Single substitutions in a nanobody directed at a Streptomyces DNA primase

Target, a Streptomyces DNA primase (possibly a single domain of it): MTAQERAHAVAHWLLCAAEDVEAAQRHWREGGAALLACGRLFAAIRLPGHLLRAAAGTRNPGELDAYVWGALEGGPVIADPHADHYYALTPASTAWSLGDKGPGGVAVLGRGCYLGVPSPFPEVPQLRAYWAVPMESAGELCDPRLVRRLVQRGVSCLAAVDANAR

Starting nanobody (VHH): EVQLVESGGGVVQPGGSLRLSCAASGSISSINIMAWYRQAPGKQRELVALIFSSGKTKSADSVKGRFTISRVNAKDTVYLQMNSLRPEDTALYYCYMKDPFDPLGKDYWGQGTLVTVSS

The predicted pose of the binder on its target:
Amino acid sequence: MTAQERAHAVAHWLLCAAEDVEAAQRHWREGGAALLACGRLFAAIRLPGHLLRAAAGTRNPGELDAYVWGALEGGPVIADPHADHYYALTPASTAWSLGDKGPGGVAVLGRGCYLGVPSPFPEVPQLRAYWAVPMESAGELCDPRLVRRLVQRGVSCLAAVDANAR
Amino acid sequence: EVQLVESGGGVVQPGGSLRLSCAASGSISSINIMAWYRQAPGKQRELVALIFSSGKTKSADSVKGRFTISRVNAKDTVYLQMNSLRPEDTALYYCYMKDPFDPLGKDYWGQGTLVTVSS
Repeated sequence: MTAQERAHAVAHWLLCAAEDVEAAQRHWREGGAALLACGRLFAAIRLPGHLLRAAAGTRNPGELDAYVWGALEGGPVIADPHADHYYALTPASTAWSLGDKGPGGVAVLGRGCYLGVPSPFPEVPQLRAYWAVPMESAGELCDPRLVRRLVQRGVSCLAAVDANAR
Repeated sequence: EVQLVESGGGVVQPGGSLRLSCAASGSISSINIMAWYRQAPGKQRELVALIFSSGKTKSADSVKGRFTISRVNAKDTVYLQMNSLRPEDTALYYCYMKDPFDPLGKDYWGQGTLVTVSS
């Protein structure tokens, strides 16, 4: 299957979460993000950028995206640089429980939430939000256990930084 | 100190098969990524195949359907089964292992095992 065929399959799957398919496709053509409903086909875990930078030990966006790719084993992640948030797409049934005190800004976007999703087509500009890790096949999602482990890593690294600053 | 030890390289005729293996010496408790890279003379090192601890794999288009990567987590061992070998597969093959959750941790590279495909 070619990269173009994969992108079409991904787009078709994502659009099943659009309440207005024509608007979603228009936003993608314009380089924007399509507003997709969470809670039926997928949920998302919102991760603060500072948490991910602490986990990865880098401020370089390309290095951060590569780290996230490895840590989540290629699971799809959207970056919103203006809000400094990352969204790991997870199964719609995702429930989140942190084994220690969780950081502010980590949240699960489920039913009743919407997520701005950039175009899956590689030739279309991603002007607002972009795929830090693209969805490579329709319905591919992150393992929530890996996302939890990544969050716990970030929390531990932030705690070490705070202890050293004192 | 952890060392990666490759084996299985050699000389083979076109259409032949080889199986590469690589084992880590010492204890590595959290390697999530194991991979094979190759470097042909005059070319840049390239990813051949990669396997995550989950068993999920990725491979270069040039080897899909011919090469199969596998791993045994309990032994920190990765394999590359190479079938239908072609002269363009001639290269030095490097084993690679990494913990993706420790970006300050060491990438582990083997010294390489030579694969030559010629009549």

The site combines helical residues of the target (Tyr67, Trp69, Gly70, Ala71, Arg149, Leu150, Arg153) with acidic loops carrying Glu73, Glu136 and Glu140. Initially, the binder's CDR2 faces Trp69 and the glutamates, while CDR3 lies against the helices. Both chains are numbered sequentially, without an antibody scheme. All structures and binding outcomes here are predictions, untested by experiment. Each step makes one change to the incumbent, the best binder so far.

Step 1. Asn32Asp, in CDR1, is predicted to weaken binding greatly. Asn32 only grazes the target's Glu73, yet the variant cannot be placed reliably. Replacing a neutral amide with a carboxylate beside that glutamate probably introduces repulsion.

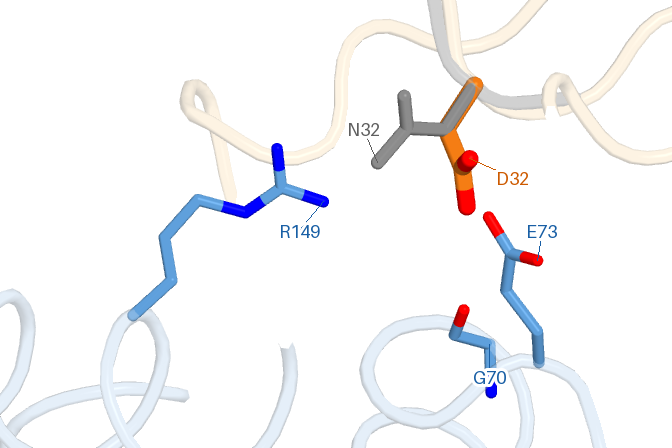
Asn32Asp laid onto the earlier pose near Gly70, Glu73 and Arg149, with the old side chain gray, the new one orange and target residues blue. Throughout, dashed lines are the polar contacts of just the one model drawn; some don't hold up in repeat predictions, and the text doesn't count them.

Step 2. Phe52Trp, in CDR2, ranks worse. Phe52 rests against the target's Trp69 and Glu73, whereas the tryptophan variant has no dependable pose. The larger indole may not fit a space that suits a phenyl ring.

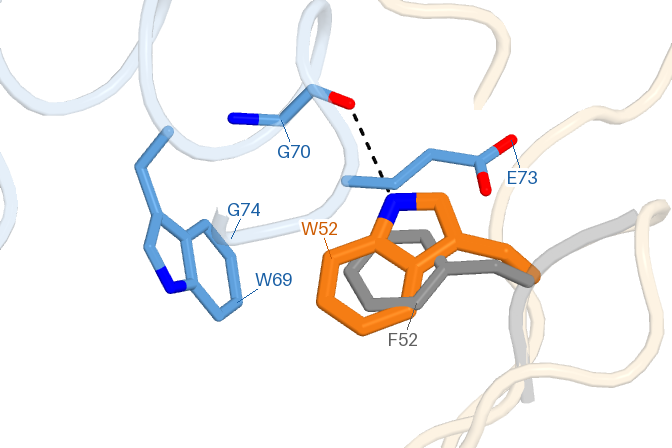
Phe52Trp with the target's Trp69, Gly70, Glu73 and Gly74.

Step 3. Ile33Pro, in CDR1, is predicted to be strongly deleterious. Ile33 makes only glancing contact with the target's Gly70, and the variant's placement is uncertain. Proline shortens the nonpolar side chain and removes a backbone NH, which may distort the loop.

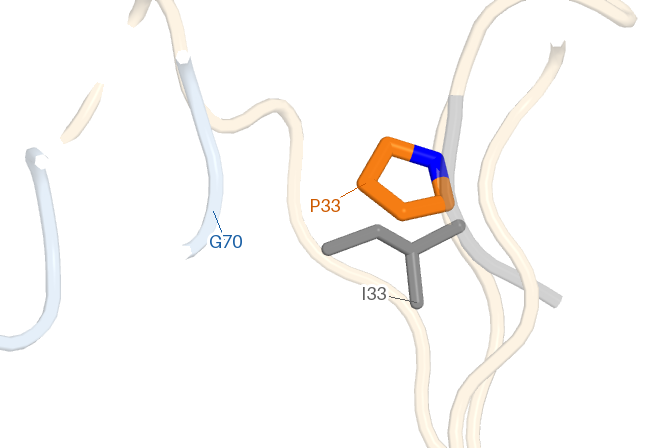
Ile33Pro beside the target's Gly70.

Step 4. With Ser54Glu, in CDR2, predicted affinity is much lower. The serine hydrogen-bonds to the target's Glu73, and no convincing complex is obtained after its replacement. Glutamate would confront that carboxylate with a like charge instead of a hydrogen-bond donor.

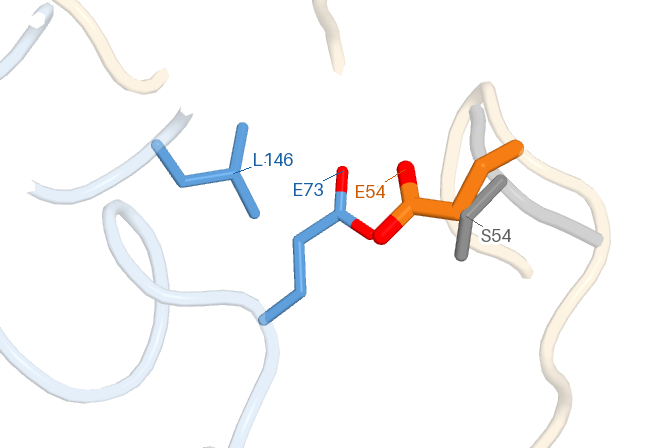
Ser54Glu laid onto the earlier pose near the target's Glu73 and Leu146.

Step 5. Ser54Thr is predicted to be neutral. Threonine hydrogen-bonds to the target's Glu73 through the backbone. The binder's Ser53 gains a backbone bond to Glu73 and its Pro100 one to Tyr67, while its Lys56 loses the bond to the Glu73 backbone. A small, uncharged replacement appears tolerable, but the starting design remains the incumbent.

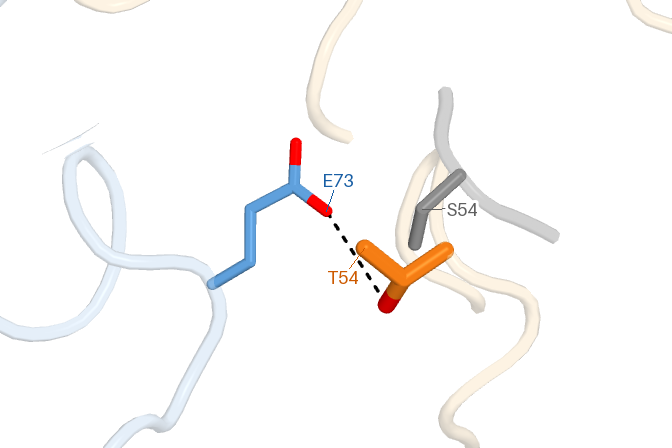
Ser54Thr beside the target's Glu73.

Step 6. Leu50Met, in CDR2, is predicted to weaken binding. Leu50 lies against the target's Trp69, and with methionine the pose becomes unreliable. Both residues are hydrophobic, so the branched, less flexible shape of leucine may be what suits the indole.

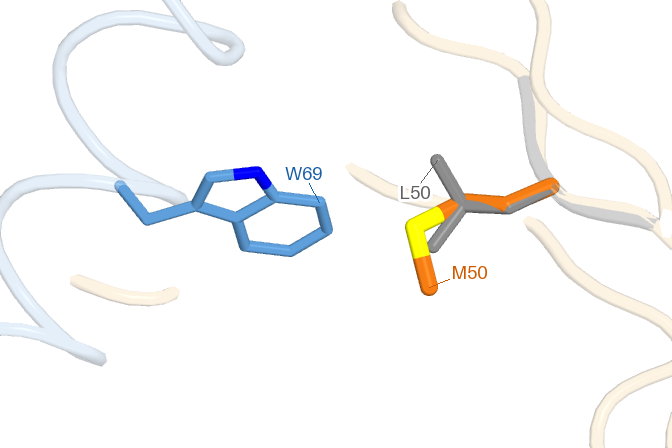
Leu50Met laid onto the earlier pose beside the target's Trp69.

Step 7. Lys56Ser, in CDR2, ranks far worse. Lysine forms a salt bridge with the target's Glu140 and a hydrogen bond to the Glu73 backbone. The variant has no trustworthy pose, plausibly because serine lacks both the reach and the charge to link these loops.

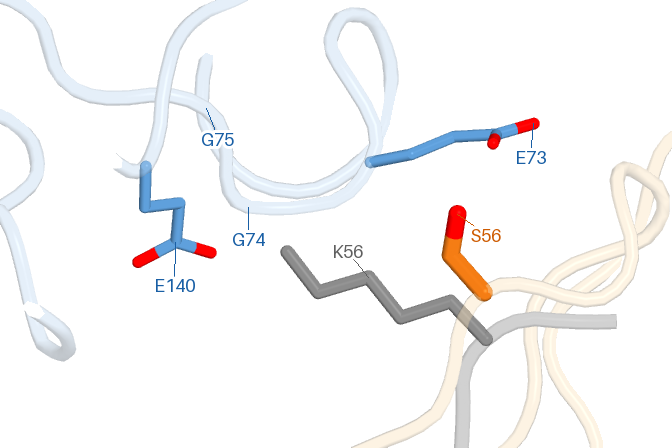
Lys56Ser with the target's Glu73, Gly74, Gly75 and Glu140.

Step 8. Met34Ile, in CDR1, is predicted to strengthen binding. Neither side chain makes lasting contact with the target. However, the binder's Asn32 now hydrogen-bonds to Glu73, its Ile33 settles against Gly70, and its Pro100 gains a backbone bond to Tyr67. Position 34 usually points into the nanobody core, so isoleucine may act by repositioning the loops. This variant becomes the incumbent.

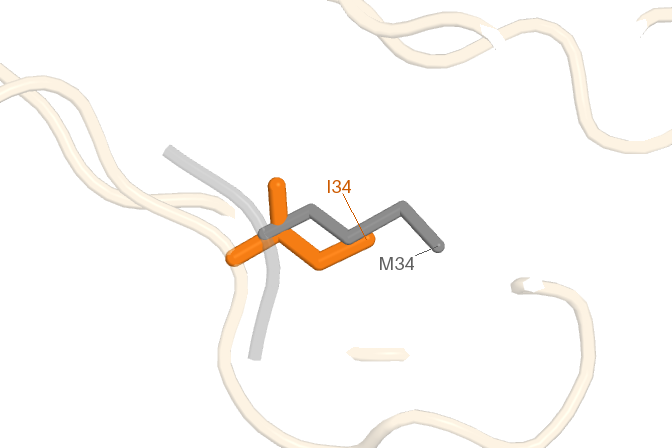
Met34Ile, with no target residue close enough to draw.

Step 9. Asp102Asn, in CDR3, leaves predicted affinity about the same. A backbone hydrogen bond to the target's Arg153 fades to marginal contact, while the binder's Lys58 gains packing against Trp69. The negative charge seems dispensable here, and the change is not kept.

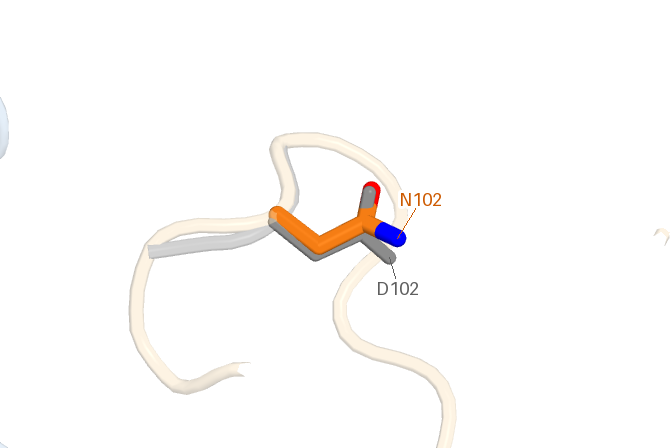
Asp102Asn, with no target residue close enough to draw.

Step 10. Phe101Ile, in CDR3, ranks level with the incumbent. Phenylalanine covers the target's Ala71, Leu146, Arg149 and Leu150; isoleucine meets Arg149, Leu150 and Arg153 and makes backbone bonds to Tyr67 and Arg153. The binder's Asp99 and Asp102 gain salt bridges to Arg149 and Arg153, respectively, but the contacts acquired in step 8 disappear. Gains and losses may cancel, and this patch apparently accepts an aliphatic side chain. Phe101 stays.

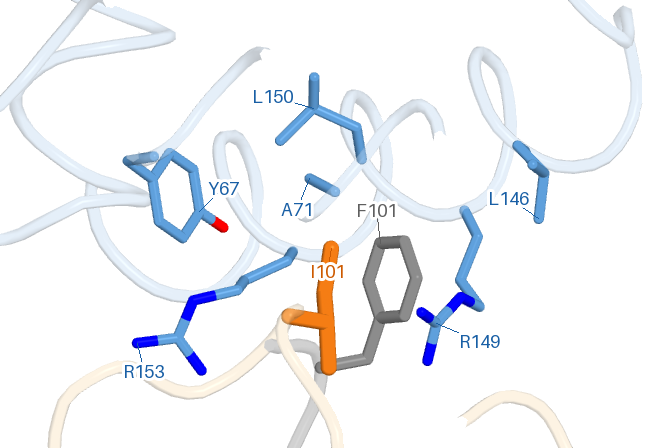
Phe101Ile with the target's Tyr67, Ala71, Leu146, Arg149, Leu150 and Arg153.

Step 11. Ile33Asp is predicted to weaken binding sharply. Ile33 now sits against the target's Gly70, and aspartate leaves the binding mode unresolved. Burying a carboxylate there would be costly. Together with the proline result, this suggests a need for nonpolar bulk on an ordinary backbone.

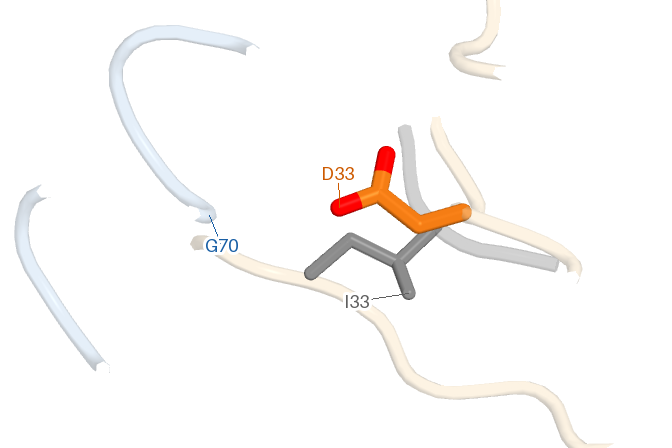
Ile33Asp beside the target's Gly70.

Step 12. Pro100Ala, in CDR3, ranks far better. Proline contacts the target's Tyr67 and Ala71, with backbone bonds to Tyr67 and Arg153; alanine simply nestles against Gly70. The binder's Phe101 takes over the Tyr67 bond and moves from Ala71 onto Arg153. Its Asn32 switches from Glu73 to the Gly70 backbone, and its Ile33 leaves Gly70. Removing the proline ring may let CDR3 seat more closely where glycine leaves the helix surface exposed. The change is carried forward.

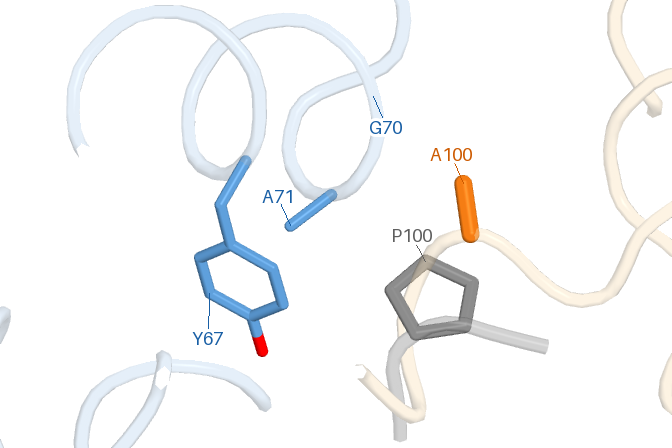
Pro100Ala with the target's Tyr67, Gly70 and Ala71.

Step 13. Leu104Ser, also in CDR3, is predicted to be beneficial. Neither residue engages the target consistently, so the contacts offer no explanation. A small polar side chain may simply suit this part of the loop better. The new incumbent carries Ile34, Ala100 and Ser104.

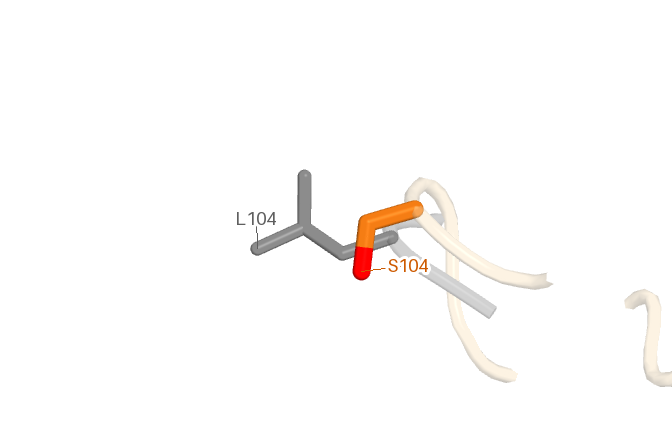
Leu104Ser, with no target residue close enough to draw.

Step 14. For Ser54Asp, predicted affinity is far lower. Serine bonds to the target's Glu73 through both side chain and backbone, whereas aspartate merely brushes Trp69, Glu73 and Gly74. The binder shifts: its Ile33 and Leu50 leave Trp69 and its Phe52 leaves Glu73, although new contacts form, including Lys56 with Trp69. Both acids are disfavored here while threonine is tolerated, pointing to repulsion from Glu73.

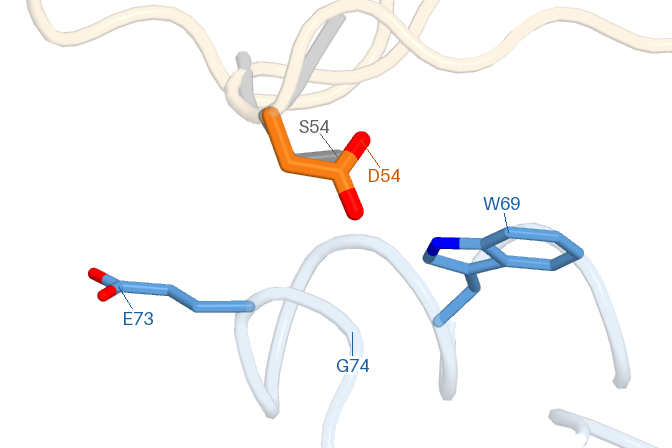
Ser54Asp with the target's Trp69, Glu73 and Gly74, the old binder laid onto the new pose.

Step 15. Lys56Arg makes little difference to the ranking. Arginine preserves the salt bridge to the target's Glu140 and the bond to the Glu73 backbone, and also reaches the backbones of Gly74 and Leu141. Given the serine result, a long, positive side chain seems to be what matters, with extra hydrogen bonds adding little. Lys56 is retained.

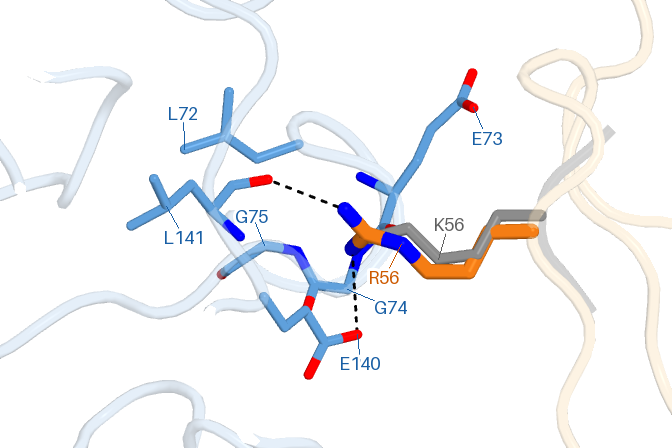
Lys56Arg with the target's Leu72, Glu73, Gly74, Gly75, Glu140 and Leu141.

Step 16. Phe52Met is predicted to be highly deleterious. Methionine still touches the target's Trp69, Glu73 and Gly74 and adds Gly70, but the pose moves. Despite new packing elsewhere, the binder loses the Asn32 bond to Gly70, the Ile33 contact with Trp69 and the Lys58 salt bridge to Glu136. Since tryptophan also ranks worse, the size and rigidity of the phenyl ring probably help fix the binder's orientation.

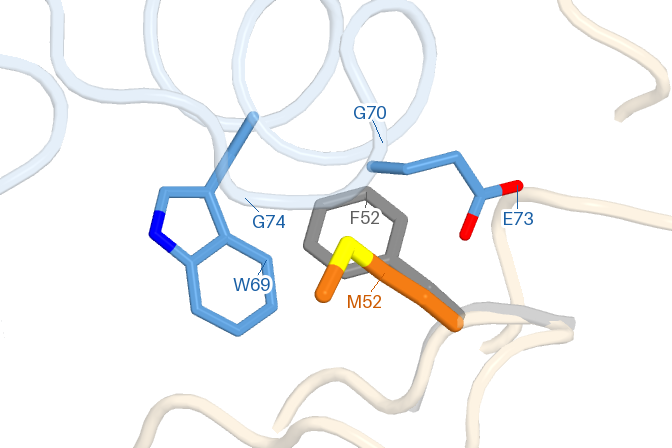
Phe52Met with the target's Trp69, Gly70, Glu73 and Gly74, the old binder laid onto the new pose.

Step 17. Asn32Leu ranks much worse. Asparagine hydrogen-bonds to the backbone of the target's Gly70, while leucine finds no stable partner. The binder also loses the Phe52 contact with Gly74, the Ser54 backbone bond to Glu73 and the Ala100 contact with Gly70. Neither leucine nor aspartate has a side-chain donor, which may explain both results.

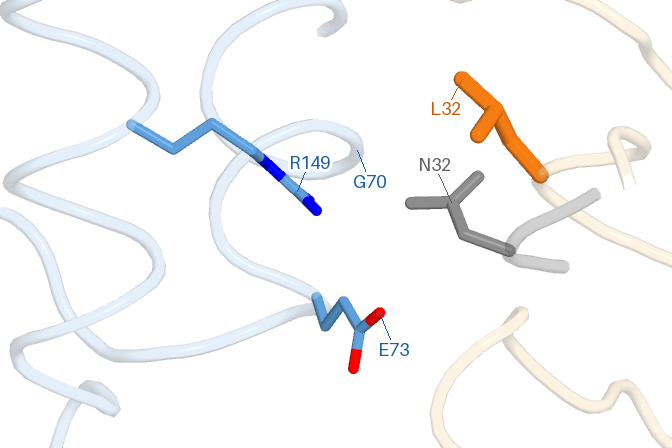
Asn32Leu with the target's Gly70, Glu73 and Arg149.

Step 18. Lys58Met, in CDR2, is predicted to be roughly neutral. Salt bridges to the target's Glu136 and Glu140 give way to packing against Trp69, and the binder's framework Asp61 loses its salt bridge to Arg6. Nonpolar contact may offset the lost charge pairs. The incumbent is unchanged.

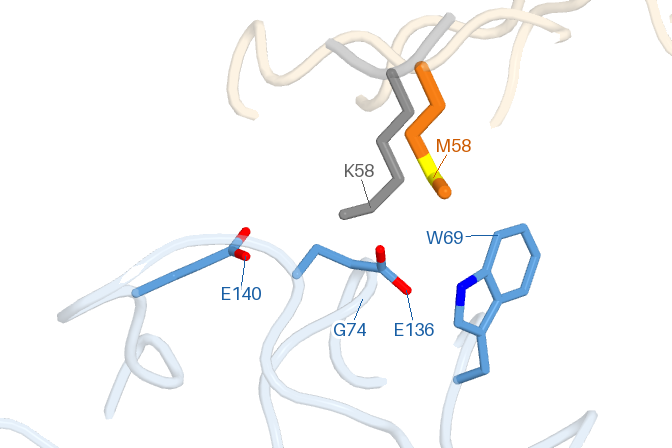
Lys58Met with the target's Trp69, Gly74, Glu136 and Glu140.

The best design overall combines Met34Ile, Pro100Ala and Leu104Ser. It ranks far better than the starting nanobody, and its interface is predicted with confidence.

Final sequence: EVQLVESGGGVVQPGGSLRLSCAASGSISSINIIAWYRQAPGKQRELVALIFSSGKTKSADSVKGRFTISRVNAKDTVYLQMNSLRPEDTALYYCYMKDAFDPSGKDYWGQGTLVTVSS

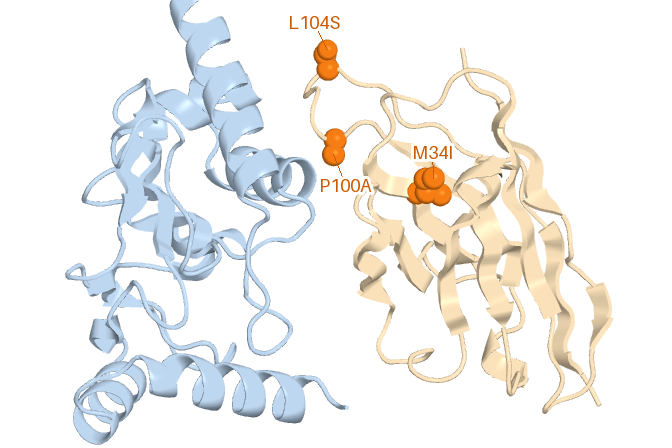
The final complex, with the target pale blue, the binder pale orange and side chains that differ from the start as orange spheres.

Against this target, the predictions favor a shape-matched nonpolar cluster around Trp69, supplied by the binder's Ile33, Leu50 and Phe52. The target's Glu73 is best met by small, uncharged hydroxyl residues: Ser53, which was not varied, and serine or threonine at 54. Binder position 56 calls for lysine or arginine to reach Glu140, whereas the charge at 58 appears replaceable. At the target's Gly70, the preferred partners are a neutral donor, Asn32, and alanine rather than proline at 100. Position 101 can cover Arg149, Leu150 and Arg153 with phenylalanine or isoleucine. Away from direct contact, Ile34 and Ser104 are favored.

The predictions argue against acids at binder positions 32, 33 and 54, leucine at 32, proline at 33, methionine at 50, methionine or tryptophan at 52, and serine at 56. Additional contacts alone do not ensure higher predicted affinity.